# Side-chain replacements in a nanobody directed at a DinB family protein

The target is a DinB family protein from the Bacteroidota/Chlorobiota group.

Target sequence: MRTLLTLIFGLLVFSGTAQNSIIDGLVTDFERGKTLSLAYIDAMPDDKFDFSPDDEAQTFAVQMLHMAQGTVGLSANGTGAASPFGQVNLAEDKANHTKARIAEITTEAFDFVISSVKEMDASTFDEIVERGPFKVSRLGWVQKAKEHLNHHRGQTAVYLRLNGVKPPQYNLF

Starting nanobody, numbered sequentially rather than by an antibody scheme: QLQLVESGGGLVQAGGSMRLSCAASRNFIMTFAGWHRQAPGKQRELVAKIDVNGDTYADSVKGRFTISRDNTKNTVYLQMNSLKVEDTAVYYCAAIFDWDFGAYWGQGTQVTVSS

All structures and binding effects described here are computed predictions, not measurements.

## CDR3 and the target segment from Arg131 to Phe134

The first variant changes two CDR3 residues of the binder, Trp99 to Tyr and Ala103 to Arg. Trp99 rests against target Gln69 and Asn89 and shares a main-chain hydrogen bond with Gly70, while Ala103 touches target Arg131. The pair is expected to weaken binding. No reliable bound structure emerges, so contacts cannot explain the loss, although a new positive charge beside Arg131 is a plausible cause. The starting design remains the parent, the best design so far and the basis for the next variant.

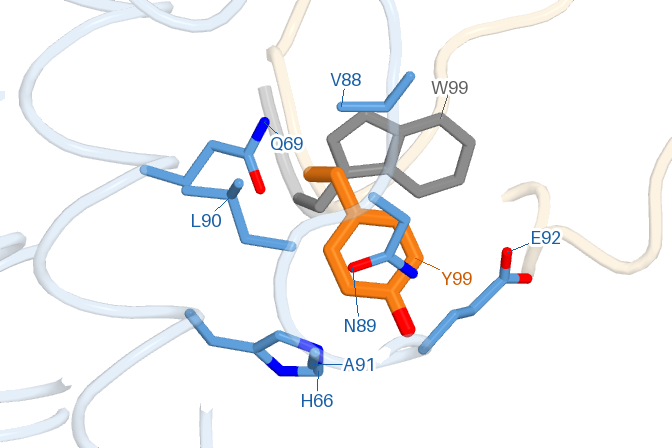
Trp99 to Tyr, laid onto the parent's pose near target Gln69, Val88 and Asn89, with the old side chain gray, the new one orange and target residues blue. Here and below, any dashes link polar atoms that lie close in one sampled model; the text follows the consensus of the predictions, so the two can differ.

The next variant changes Lys49 to Phe in CDR2 and Ile96 to Leu in CDR3. Lys49 contacts target Pro133, and Ile96 lies against target Arg131 and Phe134. The computed verdict is roughly neutral. Phe49 covers Gly132 as well as Pro133, and Leu96 keeps Arg131 but loses Phe134, which binder Phe32 picks up. Nonpolar contact seems to be redistributed with little net benefit, and neither replacement is kept.

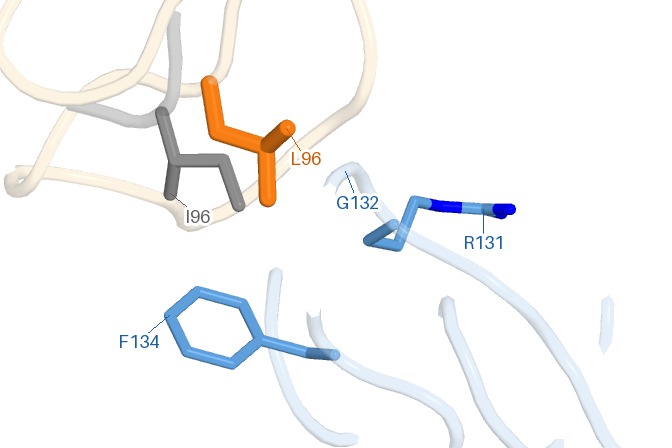
Ile96 to Leu, beside target Arg131, Gly132 and Phe134.

Trp99 to Phe and Ala103 to Glu revisit the positions facing target Gln69, Gly70 and Asn89 in one case and Arg131 in the other. Their predicted effect on binding is favorable. Phe99 preserves the contacts of the tryptophan and adds target Val88. Glu103 still lies against Arg131 and gains a hydrogen bond to the backbone of target Gly132, and its negative charge probably suits the neighboring arginine. Either replacement could be responsible, and both pass into the new parent.

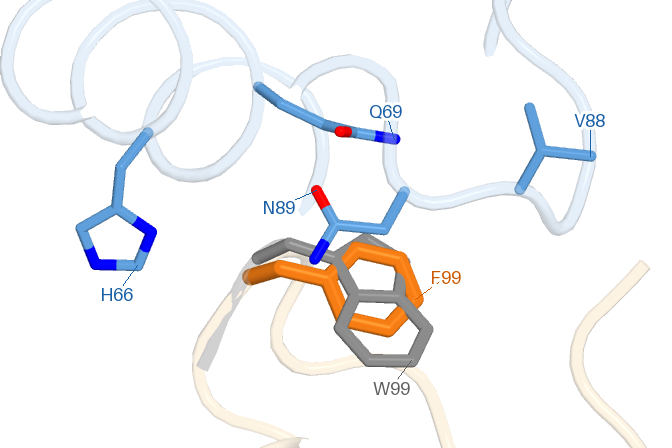
Trp99 to Phe, among target His66, Gln69, Val88 and Asn89.

## The target helix from His66 to Asn77 and its flanking loops

Lys49 to Ala is combined with Asp98 to Ser and Asp100 to Ile in CDR3. In the parent, Lys49 only grazes target Pro133, Asp98 meets target His66 through packing and a backbone hydrogen bond, and Asp100 lies against target Gln69. What this variant does to predicted binding is reduce it sharply. The model cannot place the nanobody with confidence. Removing two aspartates from a polar stretch of the interface may upset the fit or shape of CDR3, but the individual effects cannot be separated. The parent stands.

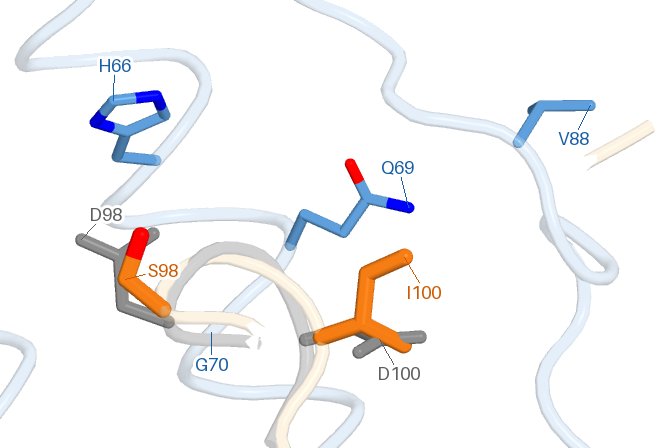
Asp100 to Ile and Asp98 to Ser, near target His66, Gln69 and Gly70.

Another variant changes Phe28 to Lys and Phe32 to Met in CDR1, with Asp98 to Thr and Phe101 to Val in CDR3. On the target, Phe28 contacts Asn89 and Glu92, Phe32 covers Gly132 and Pro133, and Asp98 meets His66. Phe101 sits against target Gly70, Leu74 and His148, with a backbone hydrogen bond to Asn77. Predicted affinity falls steeply relative to the parent. No dependable pose remains, perhaps because three aromatic rings are withdrawn from separate patches at once, and the variant is dropped.

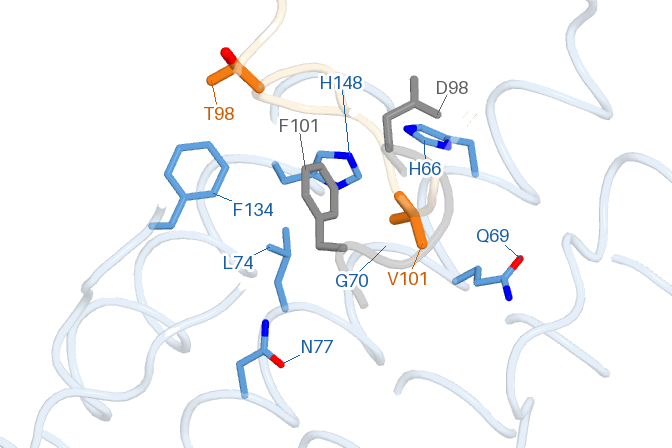
Phe101 to Val and Asp98 to Thr, with target His66, Leu74, Asn77 and His148.

Thr31 to Leu alters a CDR1 residue that brushes target Phe134, and Phe101 to Leu removes the ring lying against target Gly70, Leu74 and His148. If the binder undergoes both replacements, its complex is expected to form far less readily. The bound geometry is uncertain. Leucine may be a poor substitute for a broad, flat ring at 101, or it may crowd position 31. Neither change is retained.

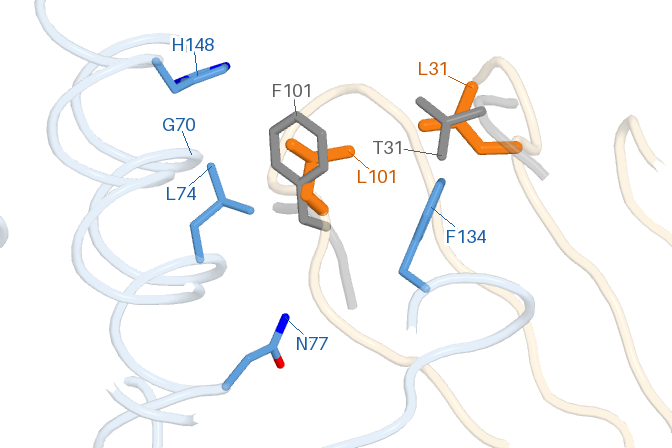
Phe101 to Leu and Thr31 to Leu, near target Leu74, Phe134 and His148.

The following variant carries Phe32 to Leu, Phe99 to Ser, Asp100 to Leu and Glu103 to Tyr. Phe32 and Glu103 normally engage the target from Arg131 to Pro133, while Phe99 and Asp100 share target Gln69, with Phe99 also reaching Val88 and Asn89. The modelled verdict is a large loss. There is no trustworthy structure to inspect, but serine is unlikely to fill the space of a phenyl ring, and the negative charge beside Arg131 is gone. The parent is unchanged.

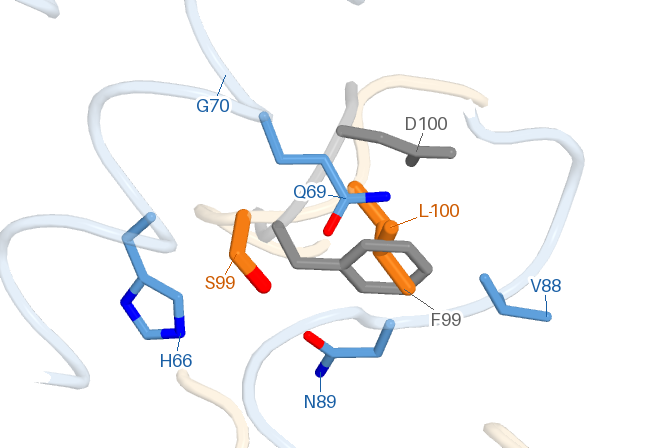
Phe99 to Ser and Asp100 to Leu, beside target Gln69, Val88 and Asn89.

Thr56 to Ser changes a CDR2 residue with no persistent target contact, while Phe99 to Trp restores the original ring beside target Gln69, Val88 and Asn89. The pair has no appreciable predicted effect on binding. Trp99 makes the same contacts as Phe99, including the main-chain bond to Gly70, and Ser56 stays uninvolved. The two rings thus appear interchangeable, which points to Glu103 as the likelier source of the earlier gain, provided Ser56 is itself neutral. The parent keeps Thr56 and Phe99.

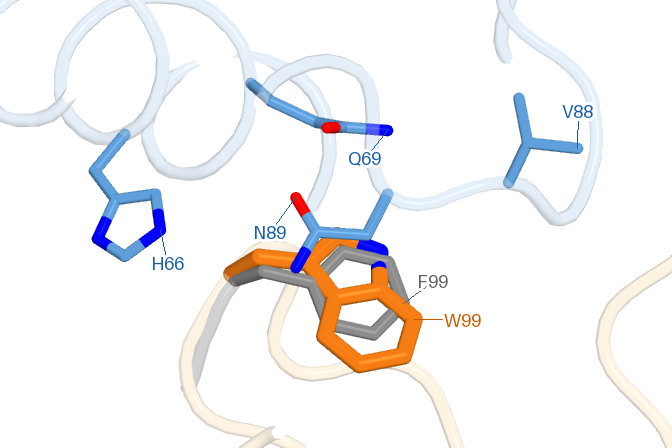
Phe99 to Trp, among target His66, Gln69, Val88 and Asn89.

Asp51 to Asn in CDR2 is paired with Asp100 to Glu. Asp51 makes only a glancing contact with target Pro133, and Asp100 rests on target Gln69. What the pair does to computed binding is reduce it greatly. No convincing pose is found, so the cause is unresolved. Since glutamate keeps the charge and adds just one methylene, position 100 may depend on the exact reach of aspartate, though Asn51 could also contribute. Both replacements are discarded.

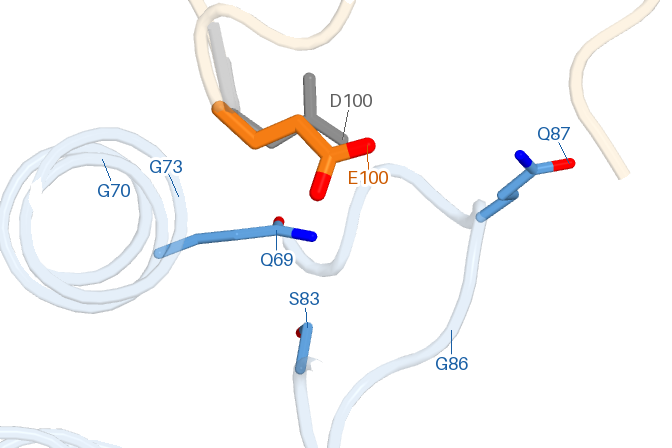
Asp100 to Glu, near target Gln69, Gly70, Gly73 and Gln87.

Arg26 to Ile in CDR1 is introduced with Phe99 to Asp and Tyr104 to Met in CDR3. Arg26 forms a salt bridge with target Glu92, Phe99 spans target Gln69, Val88 and Asn89, and Tyr104 leans on target Gln87. Modelled affinity falls far below that of the parent. The nanobody has no well-defined placement. Losing an ion pair and forcing a carboxylate into a site that held an aromatic ring are both likely costs, and the variant is set aside.

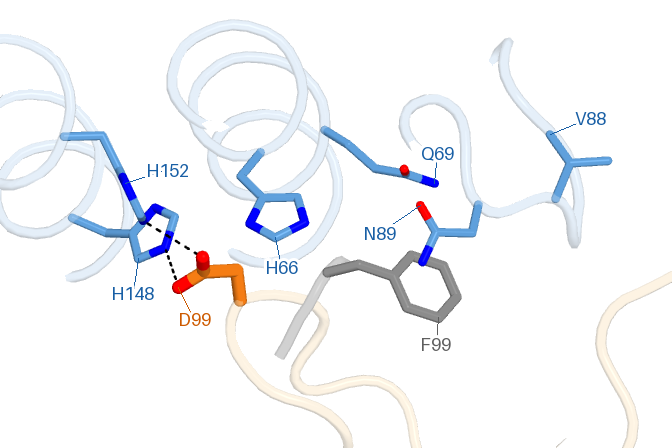
Phe99 to Asp, with target His66, Gln69, Val88 and Asn89.

The next combination is Phe28 to Leu, Ile96 to Glu and Phe99 to Leu. Both phenylalanines touch target Asn89 and its surroundings, while Ile96 contacts target Arg131 and Phe134. The predicted effect is strongly unfavorable. Without a reliable pose, the explanation is tentative: the leucines offer less surface than the rings, and Glu96, although it might pair with Arg131, brings a charge close to nonpolar Phe134. The parent is retained.

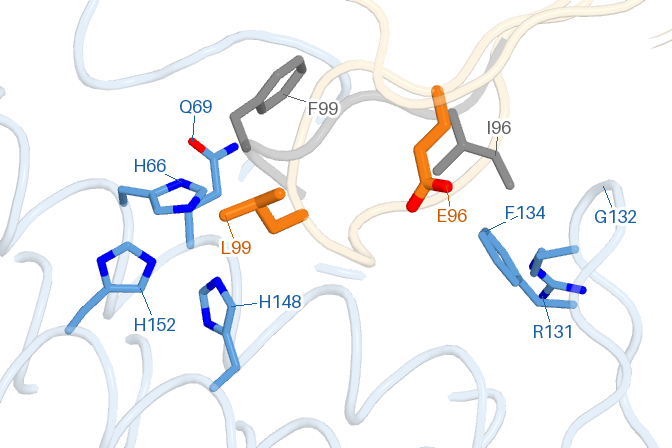
Phe99 to Leu and Ile96 to Glu, laid onto the parent's pose near target Gln69, Arg131 and Phe134.

Phe32 to His changes the ring over target Gly132 and Pro133, and Asp100 to Leu changes the residue against target Gln69. With these replacements, the complex is predicted to form much less readily. Its structure cannot be assigned with confidence. The more polar histidine may pack less well on proline, but this is also another loss that accompanies removal of Asp100. Neither replacement is carried forward.

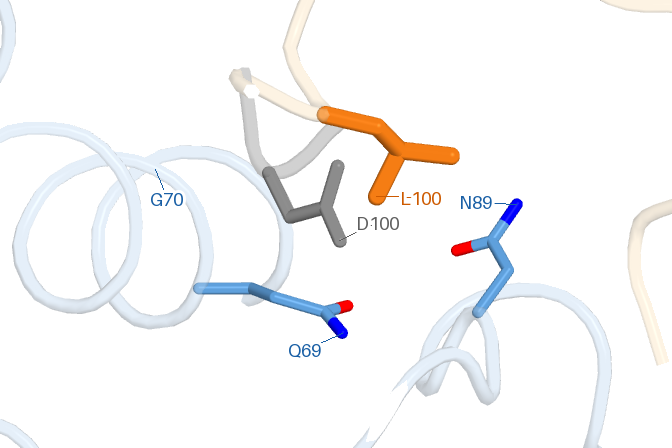
Asp100 to Leu, beside target Gln69, Gly70 and Asn89.

## The surfaces around target Gly73, Leu74, Pro133 and Phe134

Asp51 to Leu is combined with Gly102 to Leu in CDR3. Asp51 scarcely reaches target Pro133, and Gly102 has no consistent partner on the target. The pair is expected to improve binding. Leu51 now packs against Pro133, and Leu102 lies on target Gly73. A glycine in a helix leaves room for an incoming side chain, and proline offers a nonpolar ring, so each leucine plausibly covers surface that was underused. Both enter the parent.

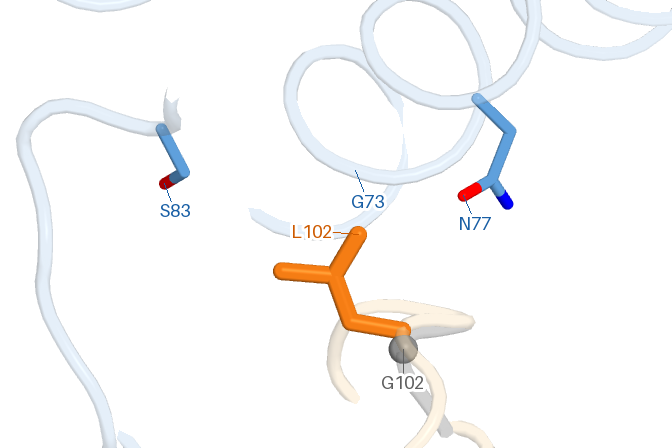
Gly102 to Leu, near target Gly73, Asn77 and Ser83.

Asp98 to Gln and Phe101 to Thr follow. In the current parent Asp98 has no lasting target contact, whereas Phe101 retains its contacts with target Gly70, Leu74, Asn77 and His148. The computed verdict is a heavy loss. No credible pose is obtained. Valine, leucine and threonine at 101 have now all accompanied large losses, suggesting that the site needs a large ring, although none was tested alone. The parent stays as it is.

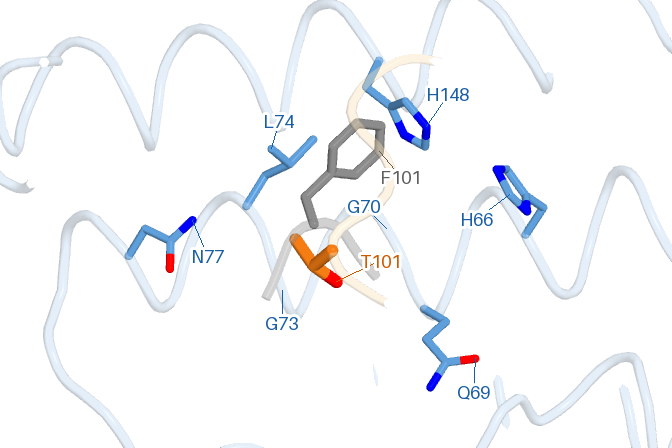
Phe101 to Thr, among target Gly70, Leu74, Asn77 and His148.

A broader variant brings together Thr31 to Val, Asp55 to Ile, Asp98 to Ser and Phe101 to Trp. Thr31 skims target Phe134, neither Asp55 in CDR2 nor Asp98 holds a regular contact, and Phe101 occupies its site by target Leu74. The modelled effect on binding is favorable. Trp101 keeps Leu74 and the backbone hydrogen bond to Asn77, but exchanges Gly70 and His148 for Phe134. Val31 remains marginal, and Ile55 and Ser98 make no sustained contact. An indole bridging the target helix and Phe134 is an attractive explanation, though it is not isolated. All four replacements are adopted.

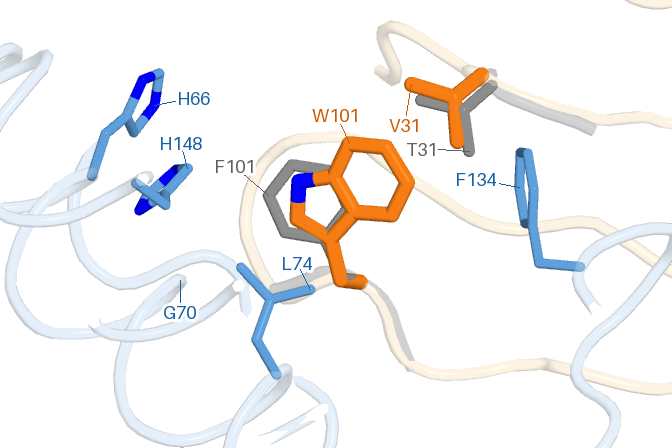
Phe101 to Trp and Thr31 to Val, with target Gly70, Leu74, Phe134 and His148.

Three consecutive CDR2 residues change next: Val52 to Tyr, Asn53 to Gly and Gly54 to Glu. None of them touches the target consistently in the parent. For this variant, predicted affinity rises. Tyr52 reaches target Phe134, and binder Val31 and Leu51 now also pack against that ring. Gly53 and Glu54 form no stable contacts but may alter how the loop turns. The gain probably reflects a fuller enclosure of Phe134, and the variant becomes the parent.

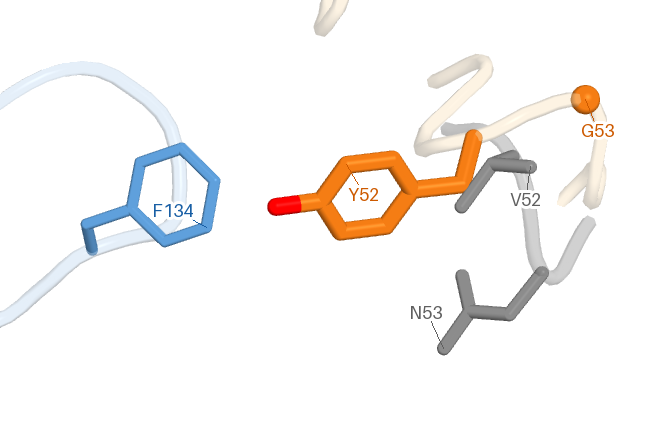
Val52 to Tyr and Asn53 to Gly, near target Phe134.

## The region around target Gln69, Gly73 and Glu92

Arg26 to His, Phe28 to Asn, Phe99 to Tyr and Asp100 to Tyr are made together. Arg26 supplies the salt bridge to target Glu92, Phe28 covers target Asn89 and Glu92, Phe99 contacts target Gln69, Val88 and Asn89, and Asp100 adjoins Gln69. The set is expected to weaken binding.

His26 trades the salt bridge for a hydrogen bond to Glu92, and Asn28 only grazes Asn89. Tyr99 keeps the main-chain bond to Gly70 but shifts to target Gln58 and His66, hydrogen bonding to the former. Tyr100 packs against Gln69 and Asn89 and bonds to the latter, while binder Asn27 gains a backbone hydrogen bond to Glu92. These new polar contacts apparently fail to repay the lost ion pair and ring packing, and the parent is kept.

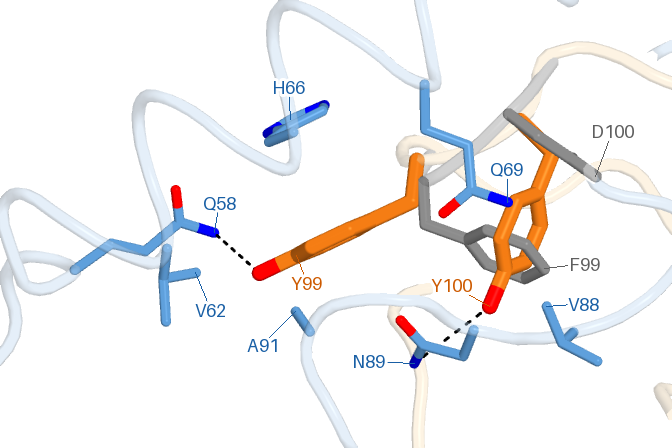
Phe99 to Tyr and Asp100 to Tyr, among target Gln58, His66, Gln69 and Asn89.

Asp100 to Thr and Leu102 to His alter the residues lying on target Gln69 and Gly73, respectively. If the binder undergoes these replacements, its complex is predicted to form far less readily. Thr100 makes only faint contact with Gln69, Gly73 and Leu74, while His102 still covers Gly73. A looser fit at 100 may be responsible, as may the cost of burying a more polar side chain at 102. Neither is adopted.

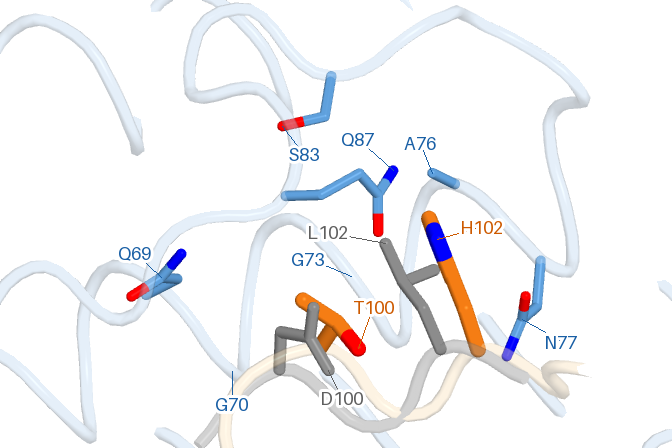
Asp100 to Thr and Leu102 to His, near target Gln69, Gly73 and Asn77.

## The interface as a whole

The best design is the parent established by Val52 to Tyr, Asn53 to Gly and Gly54 to Glu. It also inherits Val31, Leu51, Ile55, Ser98, Phe99, Trp101, Leu102 and Glu103. It is predicted to bind far better than the starting nanobody, and its interface is modelled with confidence.

Final nanobody: QLQLVESGGGLVQAGGSMRLSCAASRNFIMVFAGWHRQAPGKQRELVAKILYGEITYADSVKGRFTISRDNTKNTVYLQMNSLKVEDTAVYYCAAIFSFDWLEYWGQGTQVTVSS

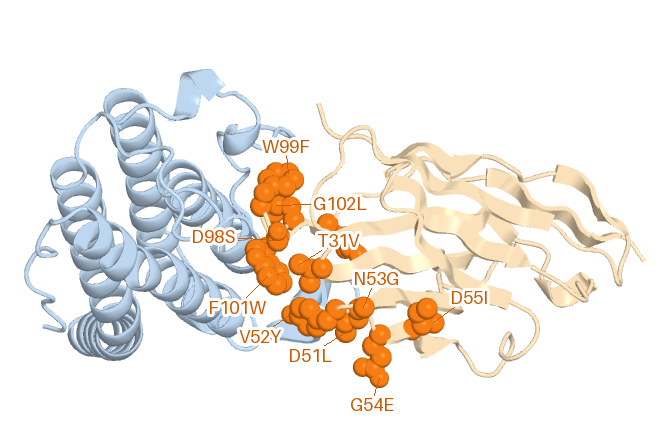
The whole final complex, with the target pale blue, the binder pale orange and side chains that differ from the start as orange spheres.

The predictions favor a binder whose CDR3 lays two aromatic residues along the target helix. Position 99 suits Phe or Trp against target Gln69, Val88 and Asn89, with its main chain bonded to Gly70. Position 101 suits a large ring on target Leu74, and Trp there also reaches Phe134. Between them, Asp100 is best preserved: every variant replacing it fares worse, although each carries other changes too. Leu102 over target Gly73 and Glu103 beside target Arg131 and Gly132 complete the favored loop.

Around target Pro133 and Phe134, the predictions favor nonpolar and aromatic side chains from all three binder loops, namely Val31, Phe32, Leu51, Tyr52 and Ile96. On the other flank, they support keeping binder Arg26 paired with target Glu92, Phe28 against Asn89, and Tyr104 against Gln87. Binder positions 53 to 56 lack persistent contacts and appear more permissive.

The changes to avoid, as inferred from combined replacements, are nonaromatic residues at 99 or 101, loss of the CDR1 rings or salt bridge, a charge at 96, and a positive residue at 103. Extra hydrogen bonds are not predicted to be worth the sacrifice of established packing and charge pairing.